The site posed a problem of mixed chemistry: a binder had to cover exposed proline and aromatic side chains, fit against a short helix, and accommodate both positive and negative charges nearby. The target was a JAB1/MPN/MOV34 metalloenzyme domain-containing protein from Sphingomonadales, and the binder was an antibody Fv. Nothing was measured in a binding experiment; all structures and outcomes were computed predictions.

Target sequence: MWVMEIEVTSAVLKRLRSEAERAAPEECCGILLGGGNSIADALPAANVAQDPRRHFEVDPQTLVDAHRAARAGGPEVAGYYHSHPMGPAFPSATDRAMASGDGRIWAIIGKDDVTFWRDGEEGFLRLSCRLRER

Starting Fv: VH: QVQLVQSGGGLVKPGGSLRLSCAASGFTLSNAQMSWIRQAPGKGLEWVSDIFQDGSIIEYADFVKGRLTISRDNVKNSMYLHMNSLRVEDTAVYYCARIAGRRFVWGQGTLVTVSA VL: EIVMTQSPGTLSLSPGETATLSCRASQMLEDYPLAWYQQRRGQAPRLLIYGDTKRATDTPDRFRGSGSGTDFILTISRLEPEDFAVYYCQYEADFRMTFGQGTKLEIK

Here is the predicted structure of the unmutated complex.
Amino acid sequence: MWVMEIEVTSAVLKRLRSEAERAAPEECCGILLGGGNSIADALPAANVAQDPRRHFEVDPQTLVDAHRAARAGGPEVAGYYHSHPMGPAFPSATDRAMASGDGRIWAIIGKDDVTFWRDGEEGFLRLSCRLRER
Amino acid sequence: QVQLVQSGGGLVKPGGSLRLSCAASGFTLSNAQMSWIRQAPGKGLEWVSDIFQDGSIIEYADFVKGRLTISRDNVKNSMYLHMNSLRVEDTAVYYCARIAGRRFVWGQGTLVTVSA
Amino acid sequence: EIVMTQSPGTLSLSPGETATLSCRASQMLEDYPLAWYQQRRGQAPRLLIYGDTKRATDTPDRFRGSGSGTDFILTISRLEPEDFAVYYCQYEADFRMTFGQGTKLEIK
Repeated sequence: MWVMEIEVTSAVLKRLRSEAERAAPEECCGILLGGGNSIADALPAANVAQDPRRHFEVDPQTLVDAHRAARAGGPEVAGYYHSHPMGPAFPSATDRAMASGDGRIWAIIGKDDVTFWRDGEEGFLRLSCRLRER
Repeated sequence: QVQLVQSGGGLVKPGGSLRLSCAASGFTLSNAQMSWIRQAPGKGLEWVSDIFQDGSIIEYADFVKGRLTISRDNVKNSMYLHMNSLRVEDTAVYYCARIAGRRFVWGQGTLVTVSA
Repeated sequence: EIVMTQSPGTLSLSPGETATLSCRASQMLEDYPLAWYQQRRGQAPRLLIYGDTKRATDTPDRFRGSGSGTDFILTISRLEPEDFAVYYCQYEADFRMTFGQGTKLEIK
């Protein structure tokens, strides 16, 4: 059973917004790091999609390295993030088709907000977000 | 068990109004993307409207032109299609559906007949 | 606006044969995933394929989606009696859905 609330630091939210602004009009993307139901860091990755203005693809080497680091005792891979520079912070049809239902967290940075979703077997589930200073 | 049970159809004269109901069980309707899709007799599927999680995005097909309005009642775990200024060409079976990436759940369909 | 055109309009085959159903987009769909639906007589539609090629839950493996760009194919191998139905392609862009006009797969 998936928890419907996550805890996110203000530093992570600031990082996500900064990365989205830097990359616009292209989508930024990266990896969410944390443990349990907490996101404590974000690891930017190159967007290697063929058309990064409309899609994202996390650089495979960055993803592999993050999983290796987690197995070696580092922070766990909690999920992924990407931006919608020209749209709302909601999963697109492409996002919904690409999701594997693996229970990981997706953060989506839209023009005016950042939202968090659980990639569940029955689709994306909106997560409420508790902000933690520090 | 996930189900969508529809009601509220019927016969109405042009210019009239109806409200179609779609009651959900087995899931919380406001946490899902929901659609109305219609099918005129002997014709293909036609998308009518979507309401996204928490009602944050609502979209309508161009032919709707403000005549049909989607809404949701979280207490009753139900969504509605409010139909006004109905025309003969609105005659169709109307389906509600939960949109998910790997599995859609469809209601049984509700016939709306618009005739003089 | 992207128009989806399905062909043929009607396809007549026997059980055991292979059906090939085509869906052509008026513009490239590189960034918009395509879905396929089945509708048996008197029933609500059912999702078969999403994301161009991925089978929905409970979709038999004899159903295969393929194609890209403007040309998409649904292949149904070893047709069973229950496969004779109407098939629709569908895409979603900007939170709005569009269906093709349908292909009727009929027996013989």

Numbering ran sequentially along each chain. Antibody residues are marked VH or VL, and residues without a chain label belong to the target.

In the starting model, VH Ile57 and VL Phe95 rested on Pro88 and Phe90 in a target loop. VH Gln33 and VL Glu92 engaged Arg96 on the helix, while VH Arg98 and VH Asp54 formed salt bridges with Glu122 and Arg126, respectively. This design served as the initial lead, and each variant was built on and compared with the current lead.

The first variant combined VH S56T and VH I57L in CDR-H2 with the framework mutation VL Y50K. VH Ser56 had grazed Phe90, VH Ile57 had covered Pro88 and Phe90, and VL Tyr50 had lain against Ala97. The variant was a far poorer predicted binder and was discarded. It could not be placed reliably on the target, so new contacts were unknown. Exchanging a ring for a charge beside the nonpolar Ala97 was one possible cause.

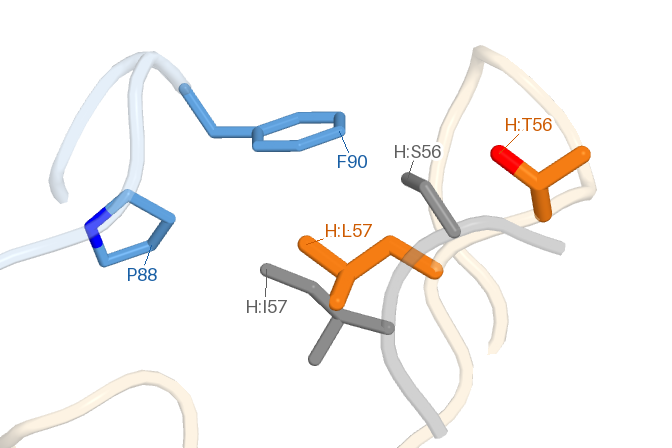
VH I57L and VH S56T near Pro88 and Phe90, with old side chains in gray, new ones in orange and target residues in blue. Each close-up shows one of several predicted models, with close polar atoms joined by dashes; the discussion ignores those that don't recur across predictions.

VH A32Y, VH I57Y and VH A100G were tested together. VH Ala32 in CDR-H1 had no persistent contact, VH Ile57 sat on Pro88 and Phe90, and VH Ala100 in CDR-H3 brushed Glu122. This combination was predicted to improve binding and became the current lead. VH Tyr32 reached Leu125, VH Tyr57 kept both loop contacts, and VH Gly100 lay loosely near Arg96, Glu122 and Gly123. VH Arg103 also gained a salt bridge to Glu122. The larger rings probably buried more nonpolar surface, although no mutation could be credited alone.

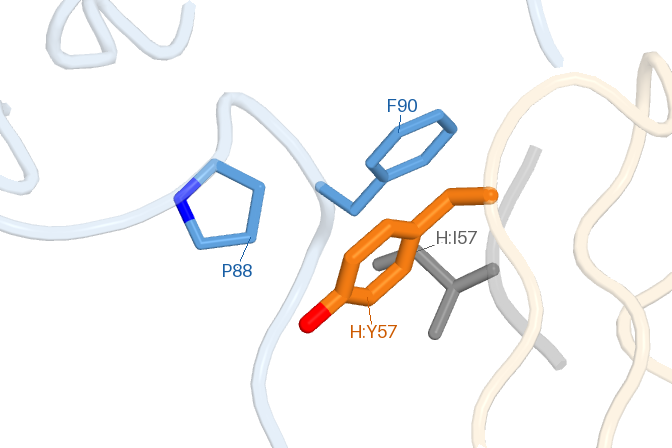
VH I57Y beside Pro88 and Phe90.

VL Y32L replaced a CDR-L1 tyrosine that had no stable contact with the target. Predicted binding was essentially unchanged, and the lead was kept. The leucine made no lasting contact either, suggesting that the position contributed little in this pose.

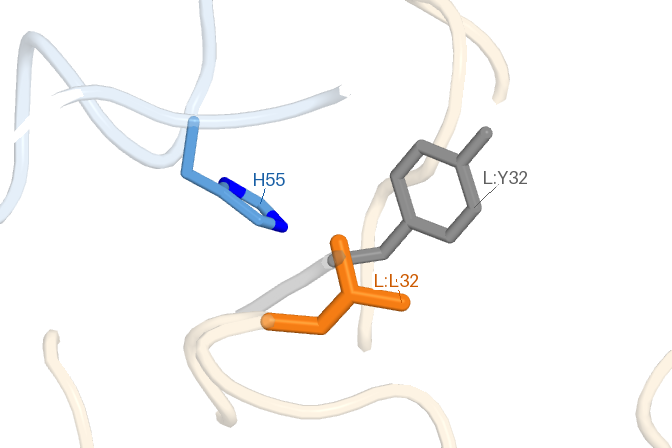
VL Y32L near His55.

Another variant carried VH T28S, VL E30V and VL G51D. VH Thr28 had leaned on Trp2, VL Glu30 had sat near the like-charged Asp51, and VL Gly51 in CDR-L2 had skimmed Ala97. The variant came out behind in the prediction and was dropped. VH Ser28 lost Trp2, VL Val30 only brushed His55, and VL Asp51 pressed against Ala97. The lost contact, or a carboxylate against a nonpolar residue, may have outweighed any relief of charge repulsion.

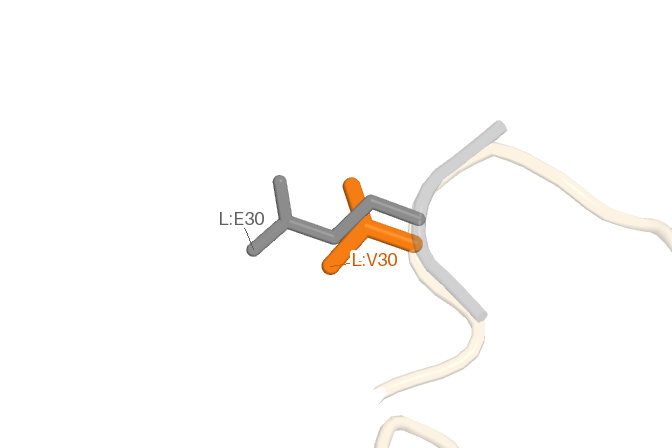
VL E30V, with no target residue close enough to be drawn.

VL D31Y was paired with VL F95P. VL Asp31, though near Asp51, had hydrogen-bonded to His55 and, through its backbone, to Thr94. VL Phe95 in CDR-L3 had spanned Pro88, Phe90, Pro91 and Ser92. By the model, the variant was much less likely to bind, and it was set aside. No dependable binding mode emerged. Proline may have both removed the aromatic surface and distorted CDR-L3, but the bulk of VL Tyr31 could also have contributed.

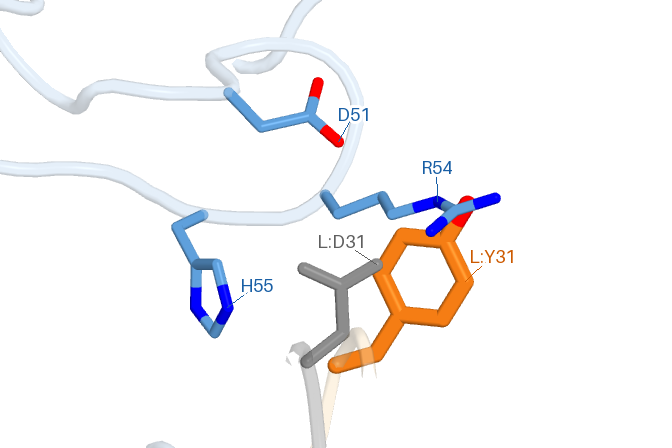
VL D31Y near Asp51, Arg54 and His55, with the variant laid onto the earlier design's pose.

VH Y32L and VL F95N replaced the rings that contacted Leu125 and the Pro88 loop, respectively. The pair was computed to be unfavorable and was not retained. VH Leu32 still met Leu125, but VL Asn95 made only glancing loop contacts and lost Phe90. The salt bridge from VH Arg103 to Glu122 also disappeared. A small polar amide was probably a poor cover for this largely nonpolar patch.

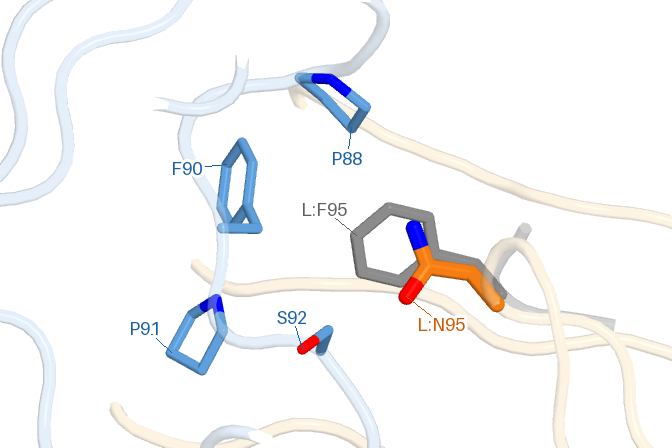
VL F95N beside Pro88, Phe90, Pro91 and Ser92.

VH N31Y and VH I99T altered an asparagine that lightly touched Trp2, Val3 and the Phe124 to Arg126 strand, and an isoleucine that lay against Arg96. The variant came out level in the prediction, so the lead stood. VH Tyr31 reached Met4, and VH Arg102 gained a salt bridge to Asp119 and hydrogen bonds to the backbone of Gly120 and Glu121. VH Thr99, however, lost Arg96, and these effects may have canceled.

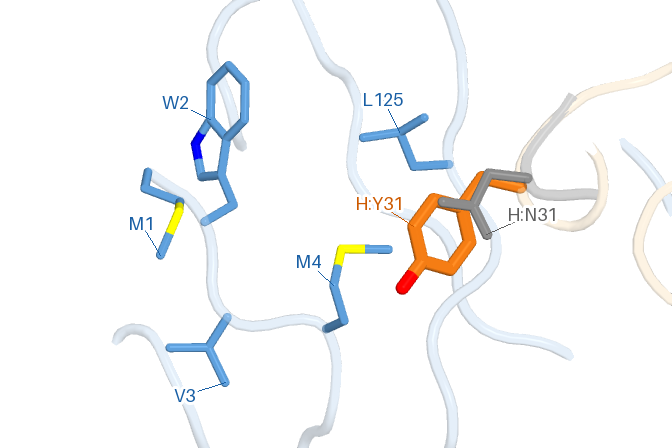
VH N31Y near Met1, Trp2, Val3, Met4 and Leu125.

VH F52L, VH R103E and VL F95G were introduced together. VH Phe52 had rested on Phe90, VH Arg103 had paired with Glu122, and VL Phe95 had covered the Pro88 loop. These mutations were predicted to impair binding severely and were rejected. VH Leu52 stayed on Phe90, but VH Glu103 and VL Gly95 made no sustained contacts, and VH Gln33 lost its hydrogen bond to Arg96. Reversing a charge near Glu122 and uncovering the loop were both plausible causes.

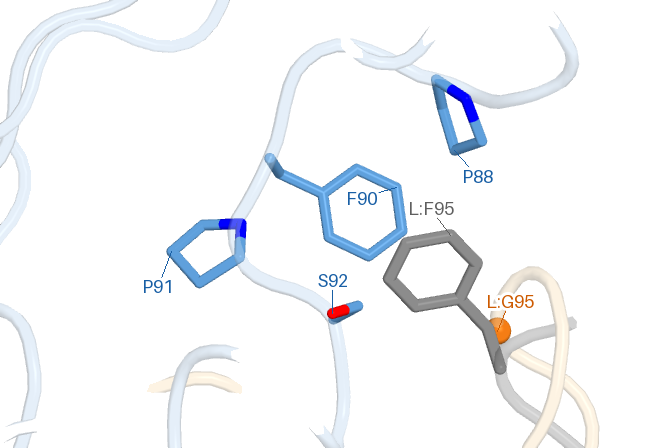
VL F95G beside Pro88, Phe90, Pro91 and Ser92.

VL F95Y added a hydroxyl to the ring lying across Pro88, Phe90, Pro91 and Ser92. The variant was a better predicted binder and became the current lead. VL Tyr95 preserved all four contacts and added hydrogen bonds to His84 and the backbone of Phe90. Because this was the only mutation, the gain belonged to it, most likely because the hydroxyl found polar partners while the ring stayed in place.

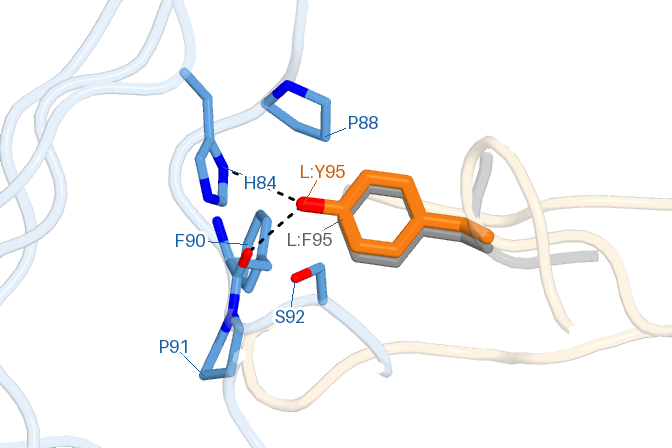
VL F95Y among His84, Pro88, Phe90, Pro91 and Ser92.

VL Y32L was tested again in the new lead, where VL Tyr32 hydrogen-bonded to Arg54. Predicted binding hardly changed, and the tyrosine stayed. The leucine had no persistent partner, and contacts from VH Tyr32 to Glu122 and from VL Pro33 to Ala97 also lapsed. These interactions apparently counted for little.

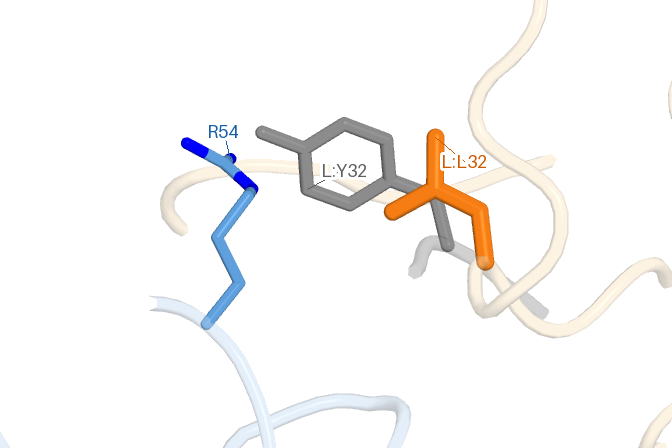
VL Y32L near Arg54.

VH N31D placed a charge where the asparagine had grazed Phe124 and Leu125. The mutation was computed to be neutral and was not adopted. The aspartate brushed the same residues and Met4, forming no salt bridge, as might be expected of a peripheral position.

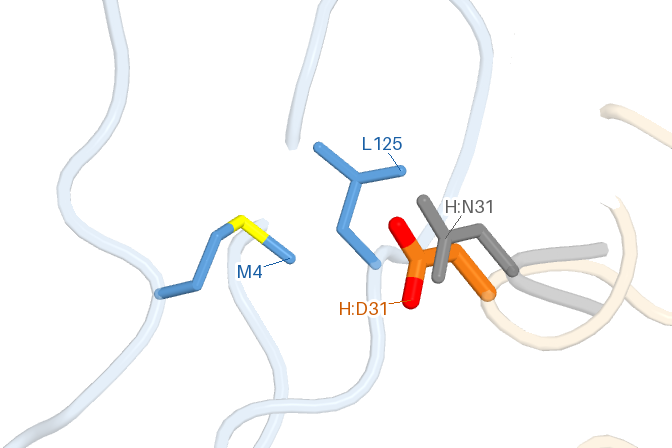
VH N31D near Met4 and Leu125.

VL E30D shortened the acidic side chain that lay near Asp51. By the model, the variant was about as likely to bind as the current lead, which was kept. VL Asp30 no longer approached Asp51 and only skimmed His55, suggesting that the repulsion had been minor.

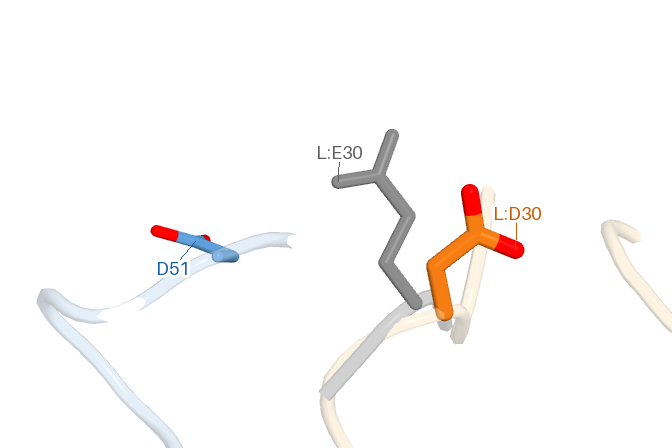
VL E30D near Asp51.

VH D54G and VL P33A trimmed two contacting residues. VH Asp54 had touched Phe90 and formed a salt bridge with Arg126, while VL Pro33 had lain along Ala93, Thr94 and Ala97. The variant came out ahead in the prediction and became the current lead. VH Gly54 made no stable contact, and VL Ala33 only grazed Ala93 and Thr94. Their neighbors gained, however: VH Gln53 hydrogen-bonded to the backbone of Phe124, and VL Tyr32 settled against Thr94 and Met98. Smaller, less constrained residues may have let the loops fit better, but the two mutations were not separated.

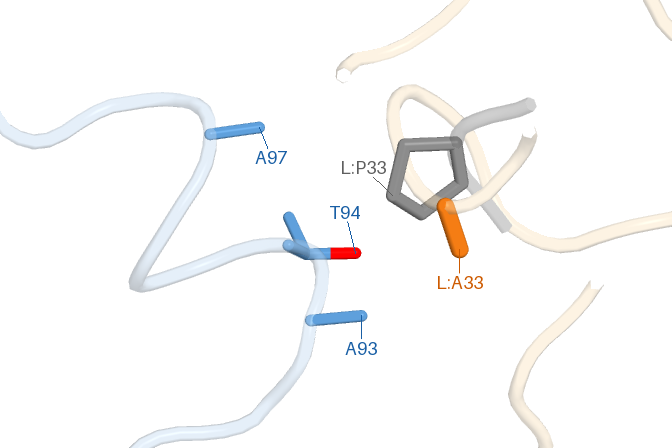
VL P33A beside Ala93, Thr94 and Ala97.

VH S56T and VH Y57F modified the serine that brushed Phe90 and the tyrosine covering Pro88 and Phe90. The pair was predicted to leave binding much as it was and was not carried forward. VH Thr56 had no lasting contact, whereas VH Phe57 kept both partners, so the hydroxyl of VH Tyr57 seemed dispensable. The result also made VH S56T an unlikely cause of the first variant's decline.

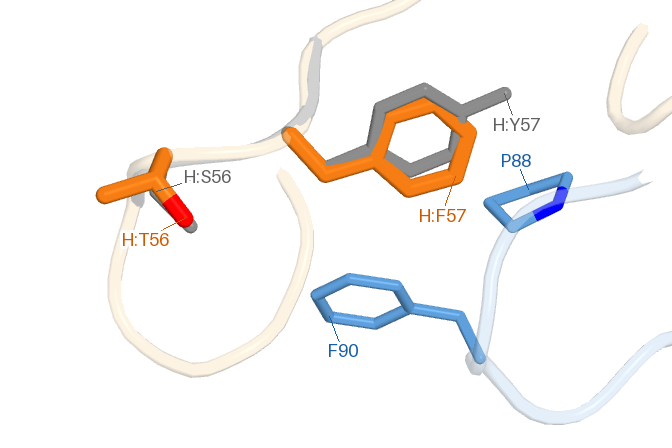
VH Y57F and VH S56T near Pro88 and Phe90.

VH S56K, VH G101I and VL K54T were combined. VH Ser56 had grazed Phe90, VH Gly101 had lain lightly against Arg96 and Gly123, and VL Lys54 had hydrogen-bonded to the backbone of Ala97. The combination was computed to be strongly unfavorable and was discarded. Neither VH Lys56 nor VL Thr54 held a contact. VH Ile101 pressed on Arg96, Gly123 and Phe124, and VH Arg102 gained hydrogen bonds to the backbone of Ala99 and Glu121. The contacts did not readily explain so large a drop, although crowding in CDR-H3 and the lost bond to Ala97 were candidates.

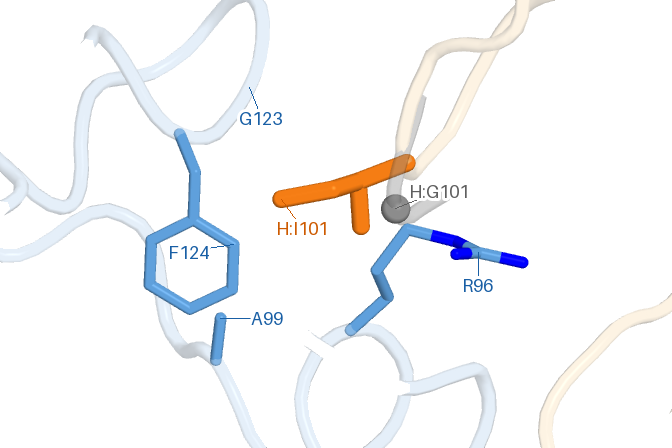
VH G101I among Arg96, Ala99, Gly123 and Phe124.

The best design overall carried VH A32Y, D54G, I57Y and A100G, together with VL P33A and F95Y. It was a far better predicted binder than the starting Fv, and its interface was modeled with confidence.

Final Fv: VH: QVQLVQSGGGLVKPGGSLRLSCAASGFTLSNYQMSWIRQAPGKGLEWVSDIFQGGSYIEYADFVKGRLTISRDNVKNSMYLHMNSLRVEDTAVYYCARIGGRRFVWGQGTLVTVSA VL: EIVMTQSPGTLSLSPGETATLSCRASQMLEDYALAWYQQRRGQAPRLLIYGDTKRATDTPDRFRGSGSGTDFILTISRLEPEDFAVYYCQYEADYRMTFGQGTKLEIK

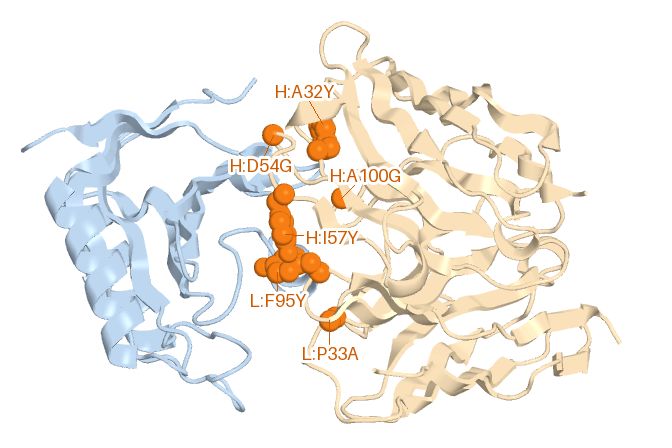
The final complex, with the target in pale blue, the binder in pale orange and side chains that differ from the start as orange spheres.

Overall, the predictions favored aromatic cover for Pro88 and Phe90, supplied by VH Phe52, a tyrosine or phenylalanine at VH 57, and most clearly VL Tyr95, whose hydroxyl could reach His84. The best design also placed VH Tyr32 on Leu125, met Arg96 with VH Gln33 and VL Glu92, and paired Glu122 with VH Arg98 and VH Arg103. VL Tyr50 and VL Lys54 held the helix at Ala97. Small residues at VH 54, VH 100 and VL 33 accompanied predicted gains, whereas VH 31, VL 30 and VL 32 tolerated the substitutions tested singly.

The predictions argued against a nonaromatic residue at VL 95, an acid at VH 103, a new charge beside Ala97, and bulk at VH 101 or VL 31, although each appeared only alongside other mutations.